Interviewer: The target is Tetracyclin repressor-like C-terminal domain-containing protein: MRRYLVSTVERVQDREWRTILSSLVAEAQYDQATAALLRDKVVLPRRESGLRLLRKAQERGEIAADVDHDIVLDLLFGPVWYRLLFEHAELDADFAKRLLAQVEKMLFVPKAAGKAAREG

The starting minibinder is: MSEELRRAIRAKLREFSERFKNGPNPEDVRRRAIVYFLKMIDSSDDPAEMAMFLFDQFLDNMRKLKDDKDEEKRREAELLRRILKKFVDYYS

This is the structural model for those sequences.
Amino acid sequence: MRRYLVSTVERVQDREWRTILSSLVAEAQYDQATAALLRDKVVLPRRESGLRLLRKAQERGEIAADVDHDIVLDLLFGPVWYRLLFEHAELDADFAKRLLAQVEKMLFVPKAAGKAAREG
Amino acid sequence: MSEELRRAIRAKLREFSERFKNGPNPEDVRRRAIVYFLKMIDSSDDPAEMAMFLFDQFLDNMRKLKDDKDEEKRREAELLRRILKKFVDYYS
């Protein structure tokens, strides 16, 4: 997950790639074919890759069994789009690491970790 | 790639070039061109070939814009050239 998120952020740090993505977003508001292209070729493939990584983490017991994968993916990618589109803060590898660390805190329930330690 | 498709692409890129040169909004032309290039690449059986063809046709059509007196048109054309180079590099 860390390498995946960092590589995603590294690509969009490039000014030309940011311009490509923002151009797609702008046109998608007016044109359904462009909206479909953005969704099907940019958004959904990234979500599917992220979903595979979340499933593996859940299989390893690192994530609670009842985690809403759909919302977790939104929490991982939403802030990337937020900074990409509004340019209000740095979009870099440090941001990616901090974002993942924060989301991981939400995924590991302290009661579950404390319960396992008490039982063990 | 069919010769009919090549001819259609050449005509479209000439249309973009004329809109850059003679129209009031080069930024709008750049955005529409980016979307057009991506759609053509996405629909192609050989994305690398399509990206290279689009880049070569863009360079042929945009040579005169490098000498355009309008600084905004020069900047937008150069930005579009760099973006097409990114597509070529990405798909090669």

Designer: All structures and changes in binding here are computed predictions, unconfirmed by measurement.

Interviewer: Imagine swapping the binder's D to S at position 42 and S to A at position 92. D42 salt-bridges target K41, while S92 has no steady contact. How would affinity compare?

Designer: Predicted affinity is lower, so the start remains the current lead. S42 still touches K41, but losing the charge pairing probably hurts.

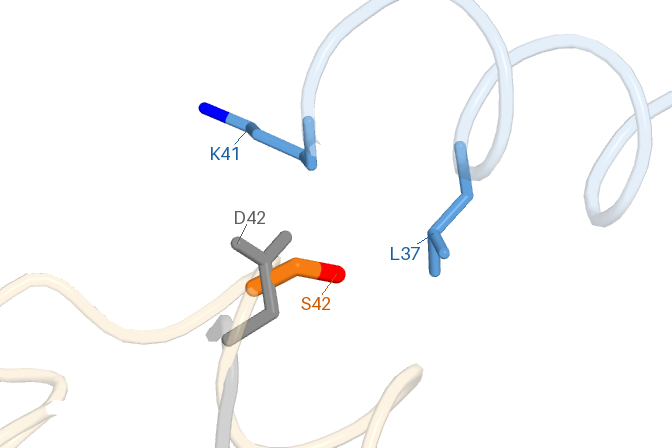
D to S at position 42 near target L37 and K41, with the old side chain gray, the new orange and target residues blue. These views use one predicted model apiece and draw its polar contacts as dashes; the text goes by what most predictions agree on, which may be fewer bonds.

Interviewer: Suppose we swap R to K at positions 32 and 82, which salt-bridge target E27 and E16 respectively. Which way would binding move?

Designer: Upward, by prediction, making this the current lead. K32 keeps its bridge, while K82 only rests against E16. The contacts don't explain the gain.

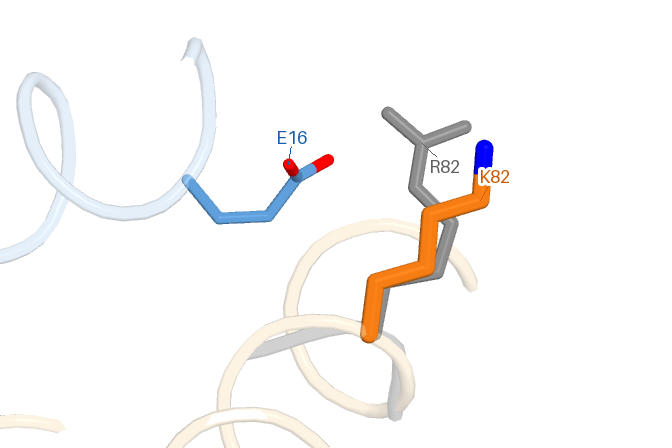
R to K at position 82, beside target E16.

Interviewer: Would binding strengthen with R to L at position 30, L to S at 79 and K to F at 86? R30 touches target T19, L79 grazes it, and K86 bridges target D14.

Designer: No, it is predicted to weaken greatly, with no reliable pose. Losing a positive charge beside acidic target residues may contribute.

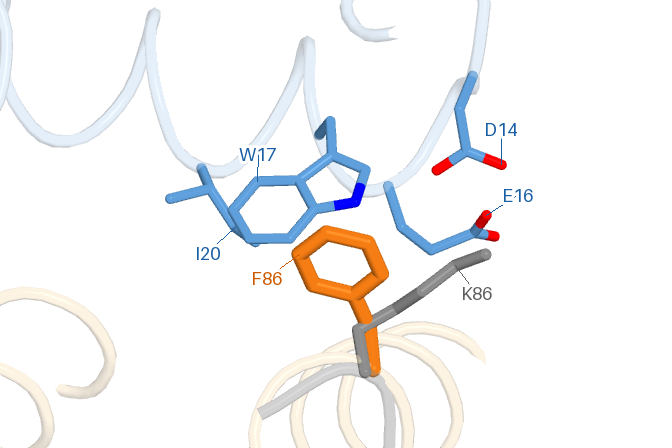
K to F at position 86, overlaid on the earlier pose near target D14, E16, W17 and I20.

Interviewer: Picture V to L at position 35 and D to Y at 42. V35 touches target L24, E27 and T34, and D42 meets target L37 and K41. How would affinity compare?

Designer: It is computed to be lower. The binder sits differently, with Y42 hydrogen-bonding to target D14 and L35 lacking a steady partner. Perhaps the larger side chains fit the original arrangement poorly.

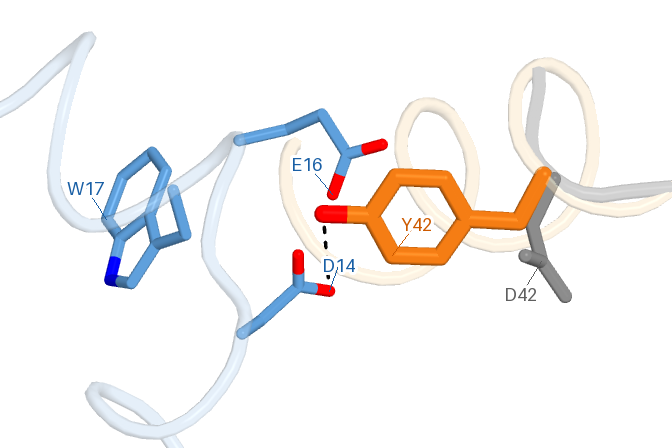
D to Y at position 42 near target D14, E16 and W17, with the old binder overlaid on the new pose.

Interviewer: Where would binding go with L to V at position 38 and F to Y at 55? L38 touches target L24, and F55 has no steady contact.

Designer: Up, the predictions say, and both swaps carry forward. V38 meets target L37 as well as L24, while Y55 stays off the interface. Compact valine may fit those leucines better, though this round doesn't isolate it.

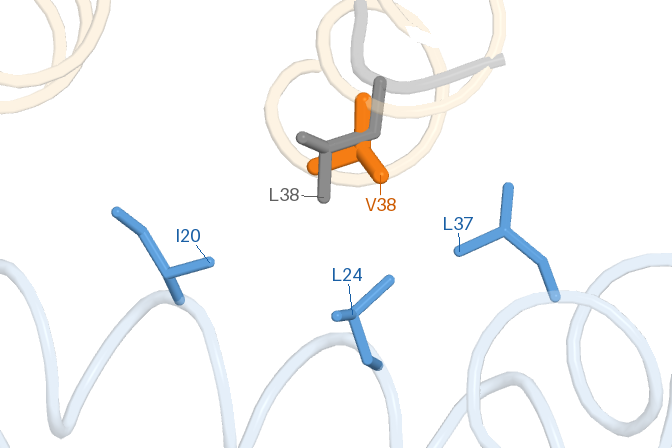
L to V at position 38, near target I20, L24 and L37.

Interviewer: Would V to N at position 35, V to M at 38 and F to W at 87 strengthen binding? V35 touches target E27, V38 those leucines, and F87 target I20.

Designer: No, modelled binding is far weaker, with no dependable pose. Added polarity and bulk may disrupt a largely hydrophobic patch.

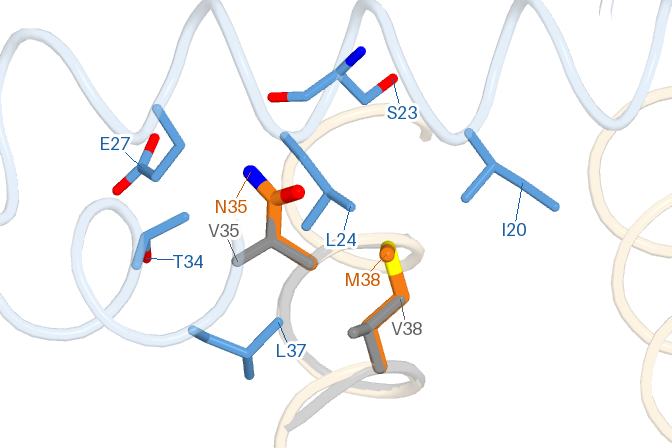
V to N at position 35 and V to M at 38, overlaid on the earlier pose near target L24, E27 and L37.

Interviewer: Imagine R to L at position 31 and D to G at 42. R31 lies against target S23, and D42 bridges target K41. How would affinity compare?

Designer: Far lower, by prediction, and the binder's placement is uncertain. Glycine cannot form that bridge and may loosen the helix.

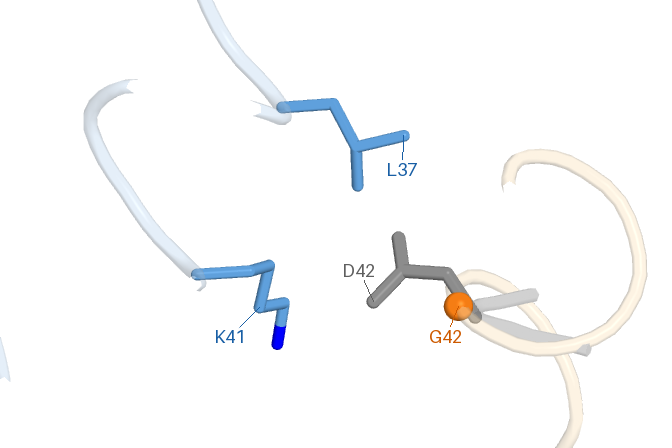
D to G at position 42, near target L37 and K41.

Interviewer: Suppose we swap K to R at position 82, I to V at 83 and Y to F at 90. K82 touches target E16, I83 target E16, T19 and I20, and Y90 target W17. Which way would binding move?

Designer: Upward in the predictions, so this becomes the current lead. Those contacts persist, although R82 nears the like-charged target R15. Binder V35 gains target L24, and binder L79 settles against T19. Trimming side chains may allow closer seating, but no single swap earns the credit.

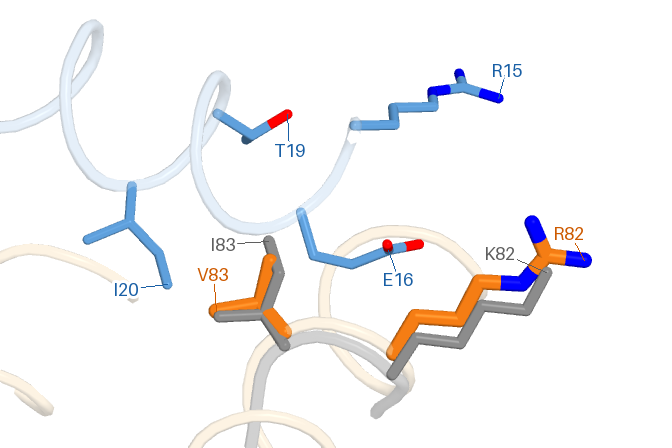
I to V at position 83 and K to R at 82, near target R15, E16, T19 and I20.

Interviewer: Would V to S at position 38 and K to R at 39 strengthen binding? V38 meets the target leucines, while K39 bridges target D31 and hydrogen-bonds to target T34.

Designer: No, it is expected to weaken. S38 only grazes the leucines, and R39 keeps D31 but loses T34. Either loss could matter.

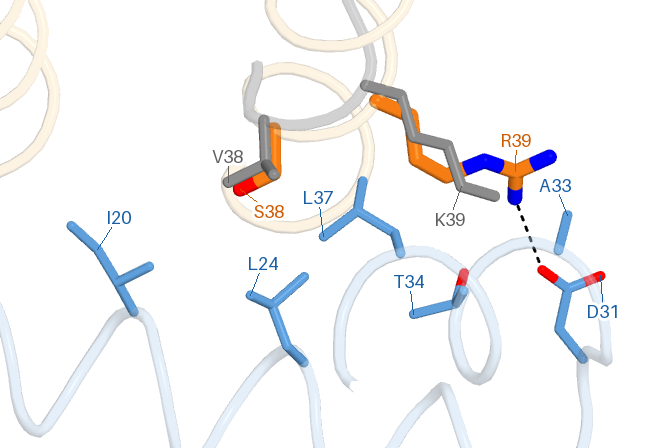
V to S at position 38 and K to R at 39, near target L24, D31, T34 and L37.

Interviewer: Consider D to L at position 42 and V to L at 83. D42 bridges target K41, and V83 touches target E16, T19 and I20. How would affinity compare?

Designer: Computed affinity is lower. L83 keeps those partners, but L42 touches K41 without a bridge, and packing on target S23 and L24 thins. The missing charge is again a plausible cause.

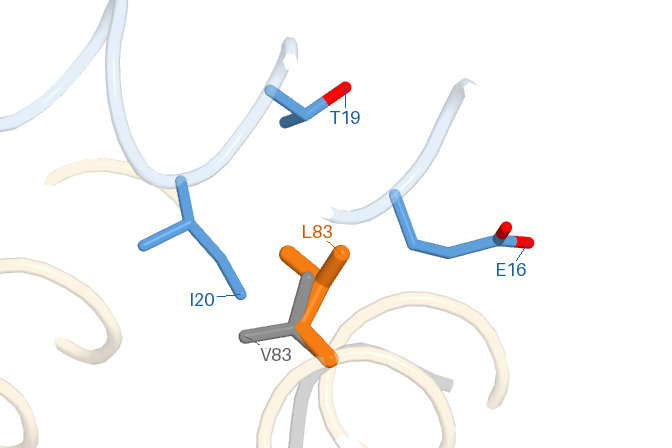
V to L at position 83, near target E16, T19 and I20.

Interviewer: Where would binding go with R to H at position 31 and V to I at 38? R31 touches target S23, and V38 the target leucines.

Designer: Sharply down, by prediction. Yet H31 hydrogen-bonds to S23 and reaches target A26 and E27, and I38 keeps the leucines. Binder D42 loses packing against target K41, but the contacts hardly explain so large a drop.

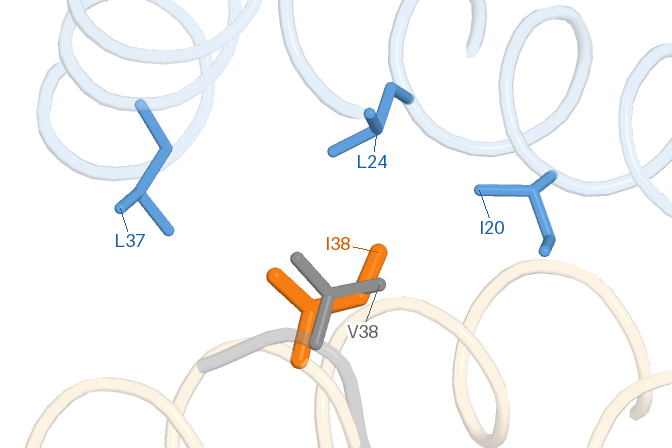
V to I at position 38, near target I20, L24 and L37.

Interviewer: Would K to N at position 32 and F to R at 90 strengthen binding? K32 bridges target E27, and F90 rests on target W17.

Designer: No, modelled binding weakens. N32 only brushes E27, while R90 still meets W17. Losing the bridge, the aromatic pairing or both is the likely cost.

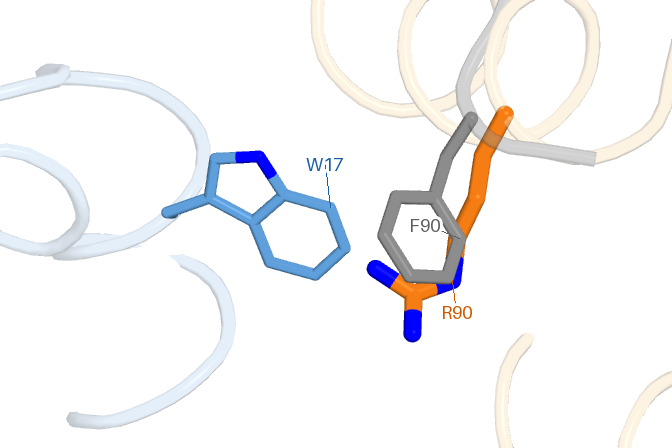
F to R at position 90, beside target W17.

Interviewer: Imagine R to I at position 30, R to E at 31 and K to R at 39. R30 touches target T19, R31 target S23, and K39 target D31 and T34. How would affinity compare?

Designer: Predicted affinity is far lower, and no convincing pose emerges. Removing positive charge and adding an acid may suit this acidic surface poorly.

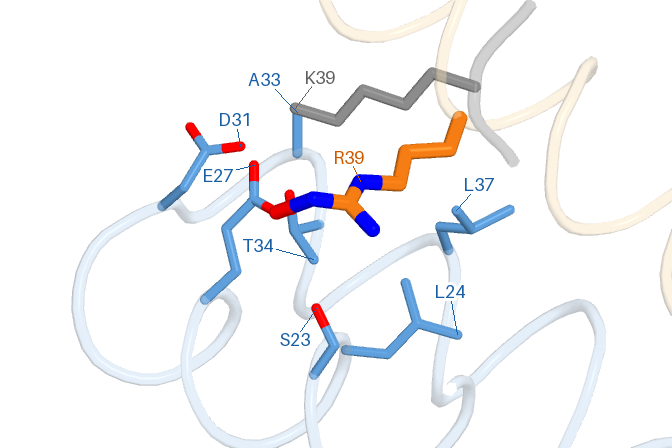
K to R at position 39, near target E27, D31 and T34.

Interviewer: Suppose we swap K to R at position 39, R to K at 82 and V to R at 83. K39 holds target D31 and T34, R82 touches target E16, and V83 target E16, T19 and I20. Which way would binding move?

Designer: Steeply downward in the predictions, without a trustworthy pose. A long, charged arginine may not fit where valine meets I20.

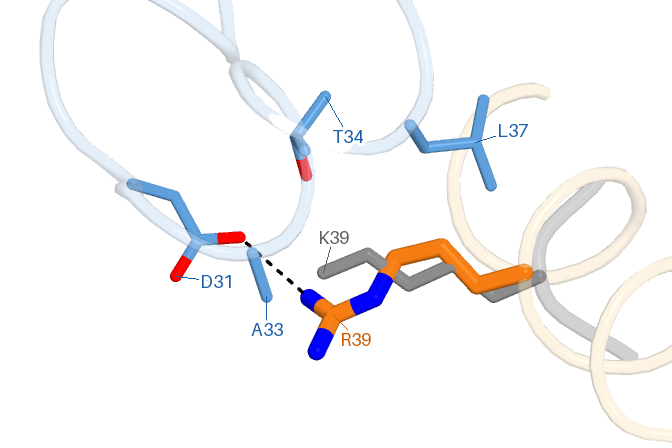
K to R at position 39, near target D31, A33, T34 and L37.

Interviewer: Would R to P at position 30, R to Q at 82 and F to L at 90 strengthen binding? The old residues touch target T19, E16 and W17 respectively.

Designer: No, it is expected to weaken greatly. None of the replacements keeps a steady contact, and binder L79 and V83 lose T19. Proline may distort its helix, and leucine offers W17 no ring.

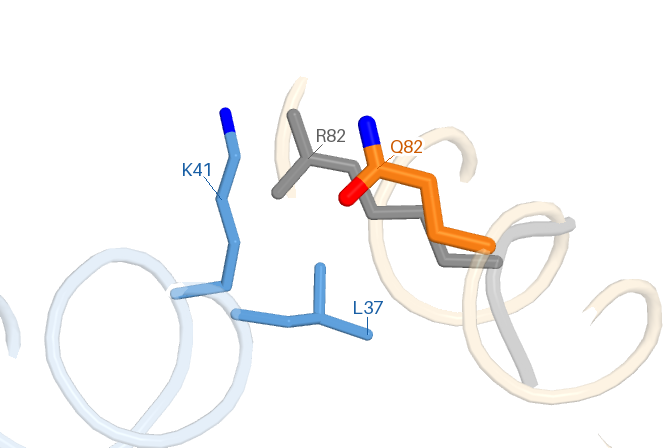
R to Q at position 82 with target L37 and K41, the old binder overlaid on the new pose.

Interviewer: Picture R to V at position 31 and K to L at 32. R31 touches target S23, and K32 bridges target E27. How would affinity compare?

Designer: It is computed to be far lower. V31 still meets S23, but L32 scarcely reaches E27. Lost charge attraction probably contributes.

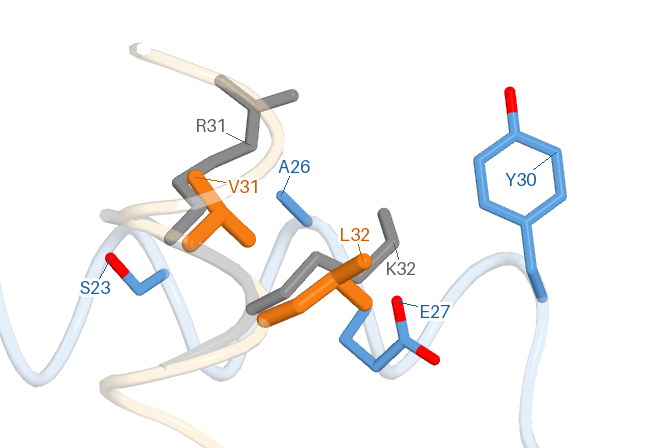
R to V at position 31 and K to L at 32, near target S23, A26, E27 and Y30.

Interviewer: Which design comes out best?

Designer: The current lead from round eight, predicted to bind far better than the start. It carries R to K at position 32, L to V at 38, F to Y at 55, I to V at 83 and Y to F at 90, with position 82 back to R.

Its sequence is: MSEELRRAIRAKLREFSERFKNGPNPEDVRRKAIVYFVKMIDSSDDPAEMAMFLYDQFLDNMRKLKDDKDEEKRREAELLRRVLKKFVDFYS

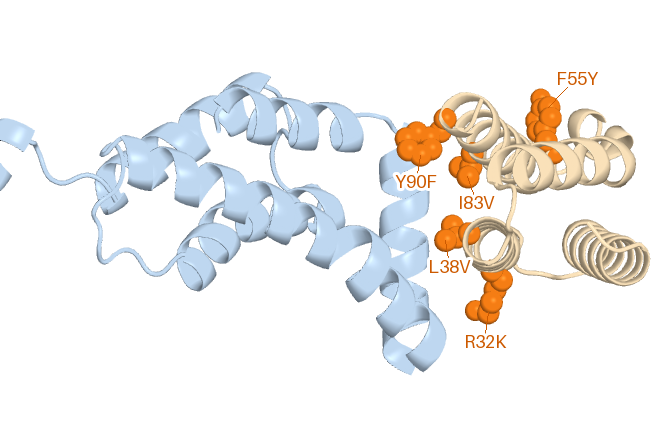
The final complex, with the target pale blue, the binder pale orange and side chains differing from the start as orange spheres.

Interviewer: What does this target want from a binder?

Designer: The predictions favor compact hydrophobic side chains in the middle: binder I34, V35, V38 and V83 against target I20, L24 and L37. Aromatic F87 and F90 cover target I20 and W17. Around them, opposite charges pair, with binder K32, K39, D42 and K86 meeting target E27, D31, K41 and D14 respectively. Binder position 82 accepts K or R.

Designs fare worse when they lose those bridges, replace binder R30 or R31, put arginine at 39, enlarge the valines or make them polar, or remove the ring at 90. Because the swaps come in groups, each individual preference remains an inference.